Designing a nanobody against a TfoX/Sxy family protein

An arginine on the target, held between two aspartates of the starting nanobody, is the landmark of this site. The target is a TfoX/Sxy family protein from an Alphaproteobacteria bacterium.

Target sequence: MPVSADFRDHLLDQLEPLGPVSARRMFGGAGLYYGSVMFALLINDVMYLKTNEASQDNFEAAGTEPFSYQRGDKQQALKTLWRVPDEVMDDSDDLLSWSRTAVDAALAASRAKSKSSKKKS

Starting nanobody: EVQLVESGGGTVQPGGSLRLSCEVSGTISDILESGWDRQAPGKQRELVATILDNGRTEYADSVKGRFAISRDKDKNTVYLEMNNLKPEDTAVYYCDVLAVLSDSGSLRLSWGQGTQVTVSS

Predicted structure:
Amino acid sequence: MPVSADFRDHLLDQLEPLGPVSARRMFGGAGLYYGSVMFALLINDVMYLKTNEASQDNFEAAGTEPFSYQRGDKQQALKTLWRVPDEVMDDSDDLLSWSRTAVDAALAASRAKSKSSKKKS
Amino acid sequence: EVQLVESGGGTVQPGGSLRLSCEVSGTISDILESGWDRQAPGKQRELVATILDNGRTEYADSVKGRFAISRDKDKNTVYLEMNNLKPEDTAVYYCDVLAVLSDSGSLRLSWGQGTQVTVSS
């Protein structure tokens, strides 16, 4: 099921204090962007937030799971995007705090240094 | 649209090395995960290696310690260094990316056409 416009627009309103947050429609959902960098994925009215190694611990402690997708005959976990706990979704201050951390993780991944020239034709 | 072009395959003797390259192009806003699968004749396609957008890597048990995946973000190229090759590594190797497309906003798992690796004496 795709993400509802009401769910998406509600989240955008709640996340306004983060800064330049926008949504882009995607097949089956939406991506939330801080500027040009994606920090959240909305699929079937479920929100997934970008993680780094430290913030992933919070999602595991809350008992959520990473986004998964079909890869051949099996499900593959994408361990940099984790479902937001219902308790966080229900608390505007928590959602903003966890989302700010996700923005930081996404920005850090975006700035990750490219490997030096080990290229071959 | 996403295009993946693999290169670097070929025939090598046991114990030899090969470096596969995958150039990724198209209207992409985000690459969330990159990887290599392989398929030997008469076998199911299997995951070989993945690299996440934060640089974290995972490998199939059968290739750990022999294969290394890496990525050059500036050139949108994914590499697979294959060392100490064995006859069991003979397969068509496919590059893949899980990406958000900038023209459609689609989250899509895309695959290349494959490159043949043959390990024979």

That arginine is R71, and its partners are binder D37 and D96. Numbering is sequential along each chain, and mutations are always in the binder. All structures and changes in binding here come from computation, not measurement.

1. L52K puts a lysine in place of a CDR2 leucine that rests against target T80. The predicted verdict, relative to the starting design, is strongly detrimental. No reliable pose emerges, but a long, positive side chain is probably unwelcome so near target K79.

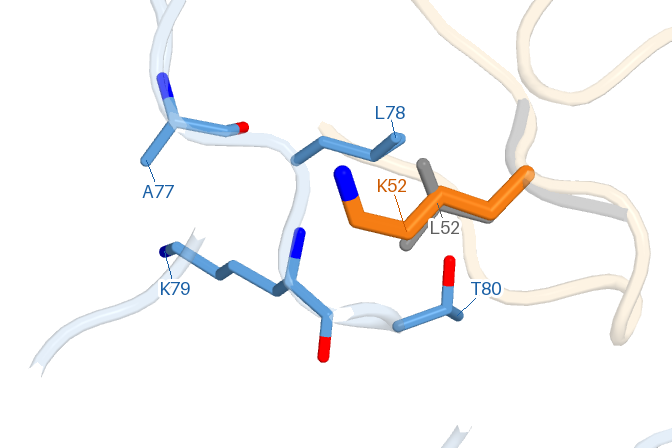
L52K laid onto the earlier pose, with the old side chain gray, the new one orange and target A77, L78, K79 and T80 blue. Here and below, any dashes link polar atoms that lie close in one sampled model; some don't hold up in repeat predictions, and the text doesn't count them.

2. R56K changes a CDR2 arginine that hydrogen-bonds to target Q56 and lies against target K79. By the model's reckoning, this variant binds more weakly than the starting design. Its placement is uncertain. Since the charge is conserved, arginine's reach or its several hydrogen-bond donors may be what matters.

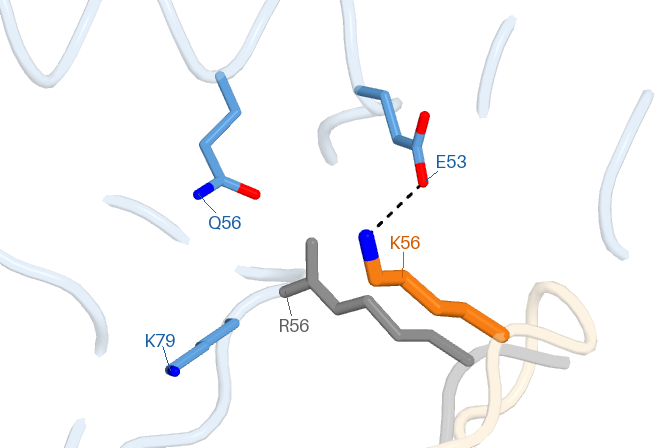
R56K with target E53, Q56 and K79.

3. V100I+S104T alters CDR3, where the valine touches target M26 and the serine has no lasting partner. If both are made, the nanobody is expected to bind far better, and this becomes the best design so far. Binder I100 reaches target M38 as well as M26, while T104 only grazes target F27. Binder D30 gains packing against target Y33, and binder L32 loses its contact with M38. Fuller packing against the methionines is a plausible cause, though the two mutations are not separated.

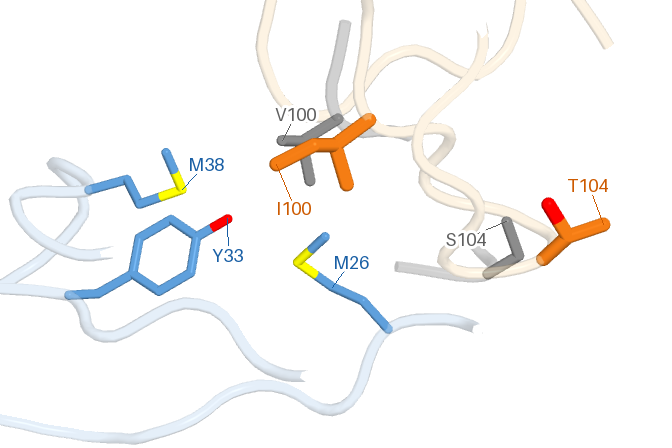
V100I+S104T with target M26, Y33 and M38.

4. N54G+D96E removes a CDR2 side chain touching target T80 and lengthens the CDR3 aspartate paired with target R71. With both in place, predicted binding is much weaker than for the best design so far. There is no dependable structure to inspect. Glutamate might misplace the salt bridge, or glycine might loosen CDR2.

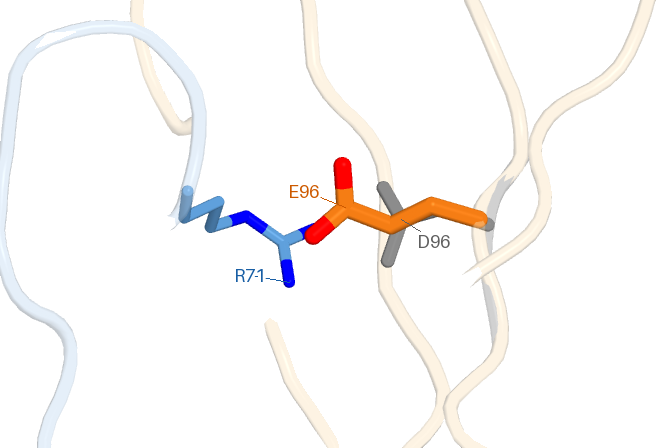
D96E laid onto the earlier pose, with target R71.

5. L52F+L107E replaces two leucines, the first against target K79 and T80, the second, in CDR3, against target F67. Modelled binding trails the best design so far by a wide margin, and the pose is unresolved. A carboxylate would suit the hydrophobic surroundings of F67 poorly, and the new ring may also crowd CDR2.

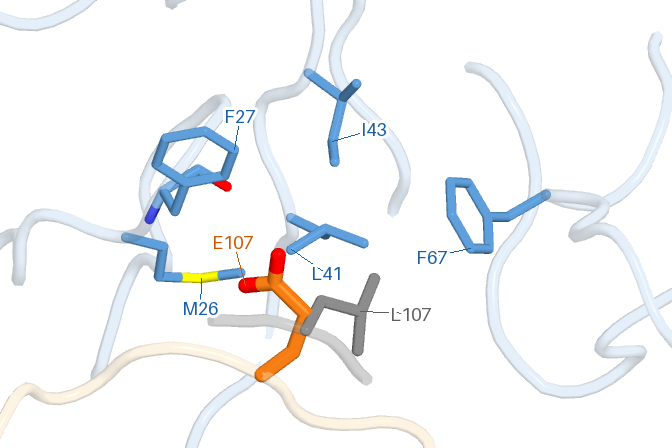
L107E laid onto the earlier pose, with target M26, F27, L41, I43 and F67.

6. L98I swaps the CDR3 leucine lying on target Y69 for its isomer. The computed call is a large loss, with no convincing pose. Size and hydrophobicity hardly change, so the likely problem is shape: isoleucine branches closer to the backbone.

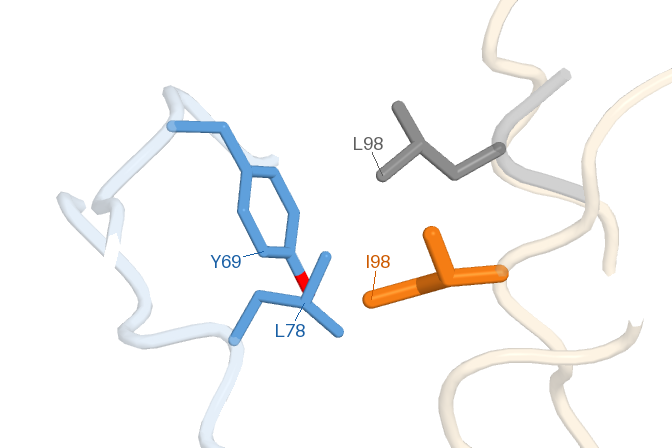
L98I with target Y69 and L78.

7. L98T puts a smaller, polar residue at the same contact with target Y69. The predicted verdict is strongly detrimental, and again the complex is ill-defined. Threonine shares isoleucine's β-branch, and both results suggest that this spot needs leucine's bulk farther out along the side chain.

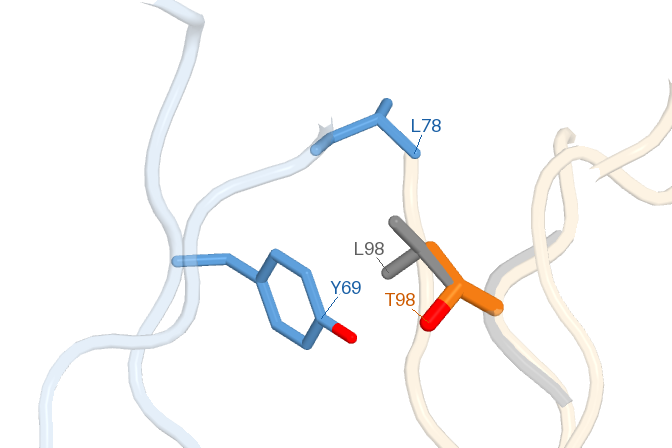
L98T laid onto the earlier pose, with target Y69 and L78.

8. L107W+L109R changes two CDR3 leucines, one touching target F67 and the other target Y69 and R71. The model reckons this a far weaker binder than the best design so far and cannot place it reliably. The new arginine may repel R71, or the tryptophan may be too large.

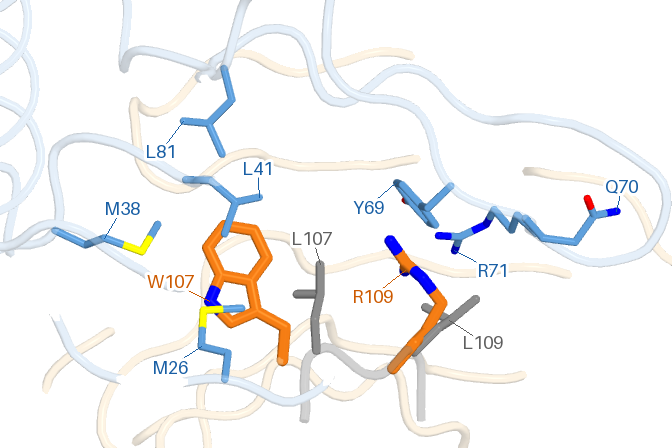
L107W+L109R laid onto the earlier pose, with target residues including M26, M38, Y69 and R71.

9. D53A+I100V removes the CDR2 carboxylate paired with target K50 and trims the side chain on target M26 and M38. If both are made, the nanobody is predicted to bind far worse. No trustworthy pose results, and lost charge pairing and thinner packing could both contribute.

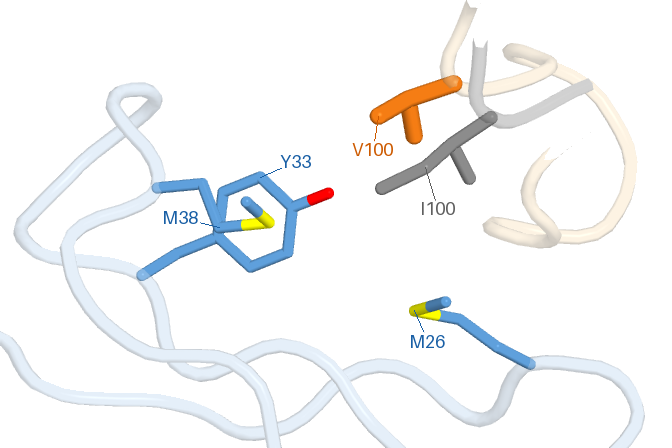
I100V laid onto the earlier pose, with target M26, Y33 and M38.

10. G105P replaces a CDR3 glycine that shares a backbone hydrogen bond with target F27. With proline in place, modelled binding is much stronger, and the mutation is carried forward. The hydrogen bond survives, and the ring now lies against target M26. Elsewhere, binder K73 gains a hydrogen bond to the backbone of target A112, and binder L52 loses touch with target K79. Proline probably helps by adding packing while stiffening the loop in a useful conformation.

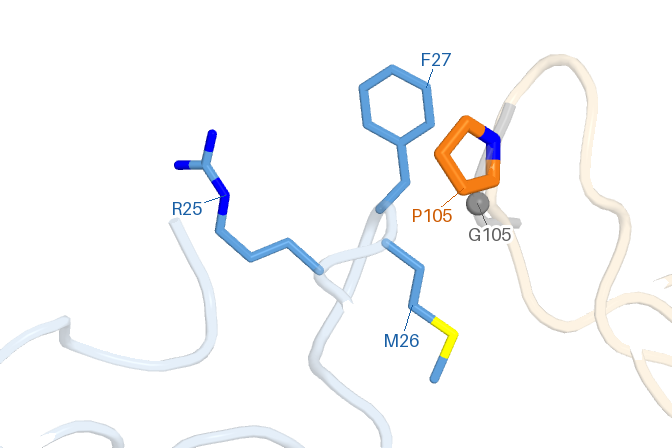
G105P with target R25, M26 and F27.

11. L32I+D53H changes the CDR1 leucine against target L78 and the aspartate paired with target K50. Predicted binding falls far behind the best design so far, without a clear pose. Both variants lacking binder D53 fare badly, which points to its salt bridge, but each carries a second mutation.

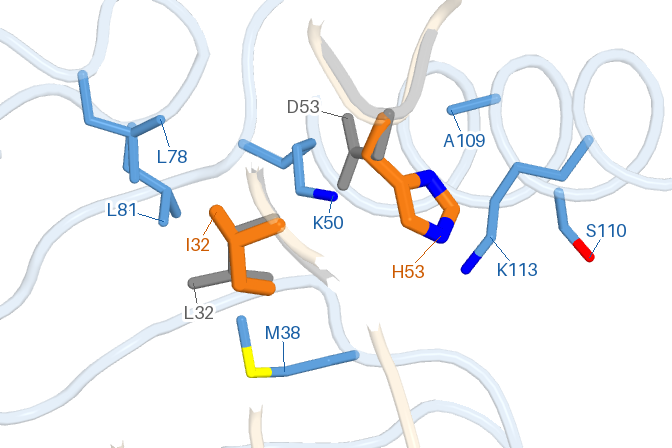
L32I+D53H laid onto the earlier pose, with target residues including M38, K50 and L78.

12. N54W enlarges an asparagine that now touches target A109. The computed call is a large loss. Yet the tryptophan makes contacts, hydrogen-bonding to target T80 and the T51 backbone and lying against target N52 and E53. Meanwhile, binder R56 loses its packing against E53, and binder D30 its hydrogen bond to target Y33. The indole may disturb interactions worth more than those it adds.

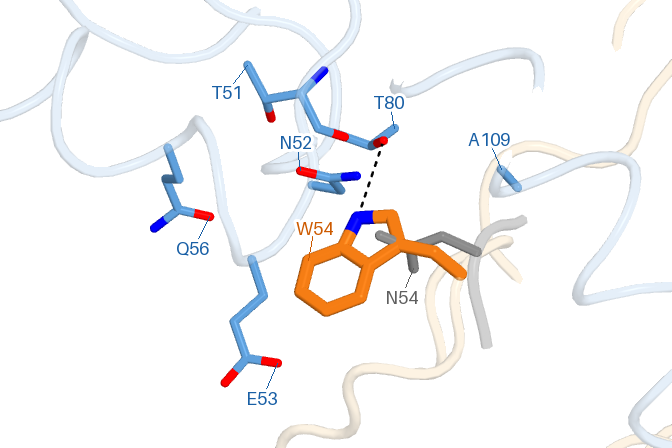
N54W with target T51, N52, E53, Q56, T80 and A109.

13. L52Q+R56L+P105Q changes the leucine on target T80, the proline on target M26, and an arginine that now bonds to target E53 and Q56 while lying near the like charge of target K79. The predicted verdict is strongly detrimental. Binder Q52 hydrogen-bonds to T80 and touches target L78, and Q105 keeps proline's contacts, but L56 finds no stable partner. Losing the arginine's network may outweigh any relief from repulsion, and CDR3 may be looser too.

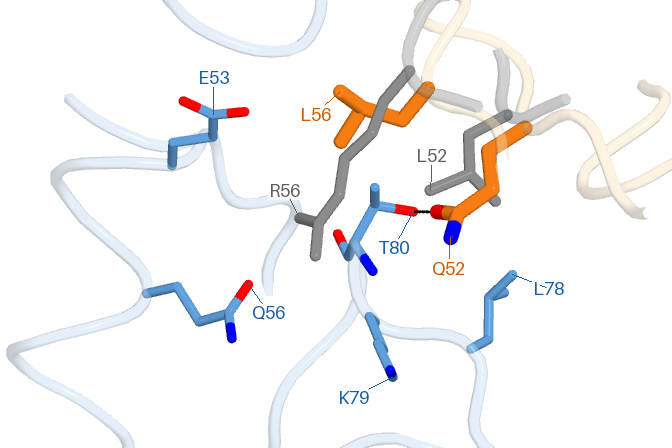
L52Q+R56L with target E53, Q56, L78, K79 and T80.

14. Y59L+P105Y replaces a CDR2 tyrosine with no persistent target contact and the proline beside target M26 and F27. By the model's reckoning, this binds more weakly than the best design so far. Binder L59 gains no partner and Y105 retains proline's, so the contacts do not explain the drop.

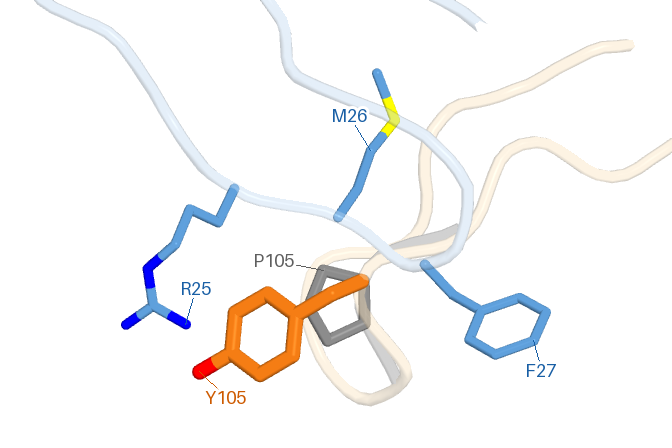
P105Y with target R25, M26 and F27.

15. L52A+N54D+L109H changes the leucine on target T80, the asparagine on target A109, and the leucine on target Y69 and R71. If all three are made, the nanobody is expected to bind better, and all are kept. Binder A52 only brushes T80, D54 touches both T80 and A109, and H109 keeps leucine's partners. Binder R56 gains a hydrogen bond to the backbone of target K79, and framework W111 meets R71. The smaller alanine may let CDR2 settle differently, but no single mutation can be credited.

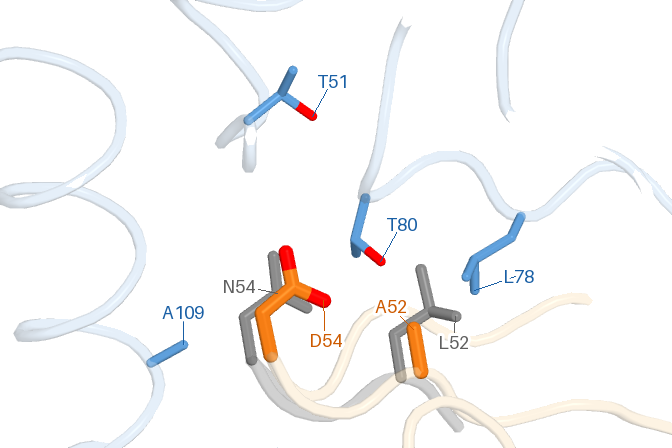
L52A+N54D with target T51, L78, T80 and A109.

16. P105E+H109L replaces the proline at target M26 and F27 and returns the histidine on target Y69 and R71 to leucine. With these in place, computed binding is weaker than for the best design so far. Both positions keep their partners. In the binder framework, L47 touches R71, D74 hydrogen-bonds to target S117, and K73 trades its bond to target A109 for packing against target K113. None of this clearly explains the loss, which may reflect loop flexibility.

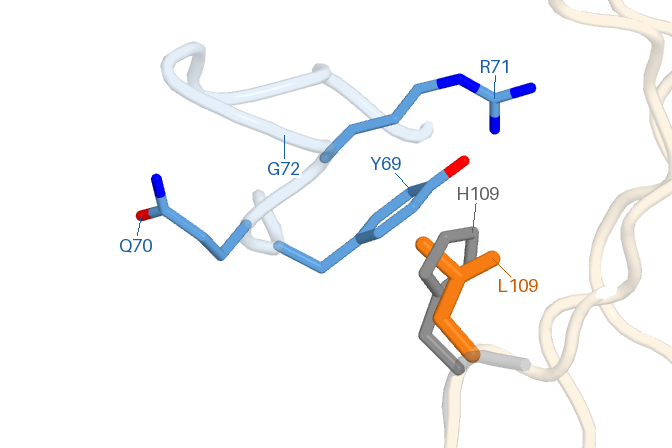
H109L with target Y69, Q70, R71 and G72.

17. P105V changes only the proline at target M26 and F27. Predicted binding trails that of the best design so far. Valine preserves the packing and the backbone hydrogen bond, although binder E58 loses its salt bridge to target K79. Since a similarly sized hydrophobic residue falls short, proline's backbone constraint probably matters.

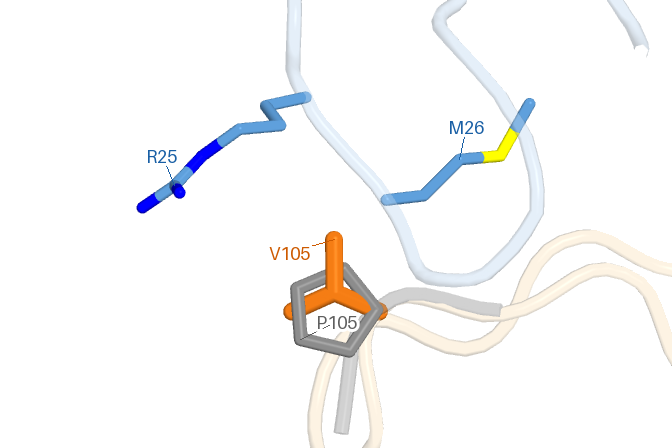
P105V with target R25 and M26.

The best design overall is variant 15, which carries L52A+N54D+V100I+S104T+G105P+L109H. It is predicted to bind far better than the starting nanobody, and its interface is confidently modelled.

Final sequence: EVQLVESGGGTVQPGGSLRLSCEVSGTISDILESGWDRQAPGKQRELVATIADDGRTEYADSVKGRFAISRDKDKNTVYLEMNNLKPEDTAVYYCDVLAILSDTPSLRHSWGQGTQVTVSS

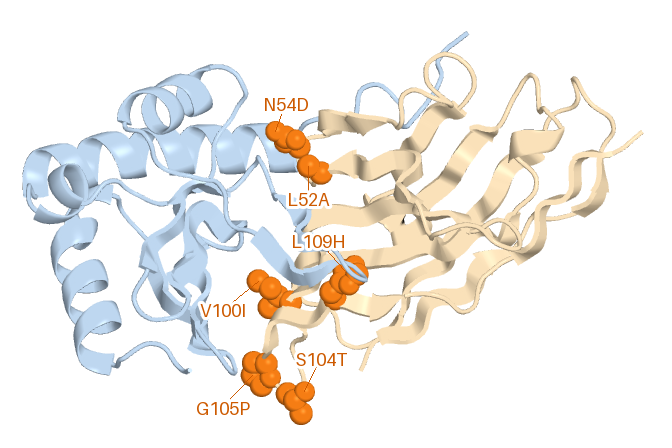
The final complex, with the target pale blue, the binder pale orange and side chains that differ from the start as orange spheres.

Against this target, the predictions favor a CDR3 with closely fitted hydrophobic side chains: L98 on target Y69, I100 on target M26 and M38, L107 on target M26 and F67, and P105 on M26 with its backbone bonded to target F27. Single mutations support L98 and P105 most directly.

Around that patch, they favor keeping the polar partners: binder D37 and D96 for target R71, binder D53 for target K50, binder E58 for target K79, and binder R56 for its hydrogen bonds to target T51, Q56 and the K79 backbone. In CDR1, D30 and E33 hydrogen-bond to target Y33 and Y69, though neither is varied. Binder A52, D54 and H109 are favored as a set.

The clearest things to avoid in the binder are lysine at 52 or 56, tryptophan at 54, β-branched residues at 98 and giving up proline at 105. Glutamate at 107, arginine at 109 and loss of D53 are also predicted to be unfavorable, but that evidence comes only from combined mutations.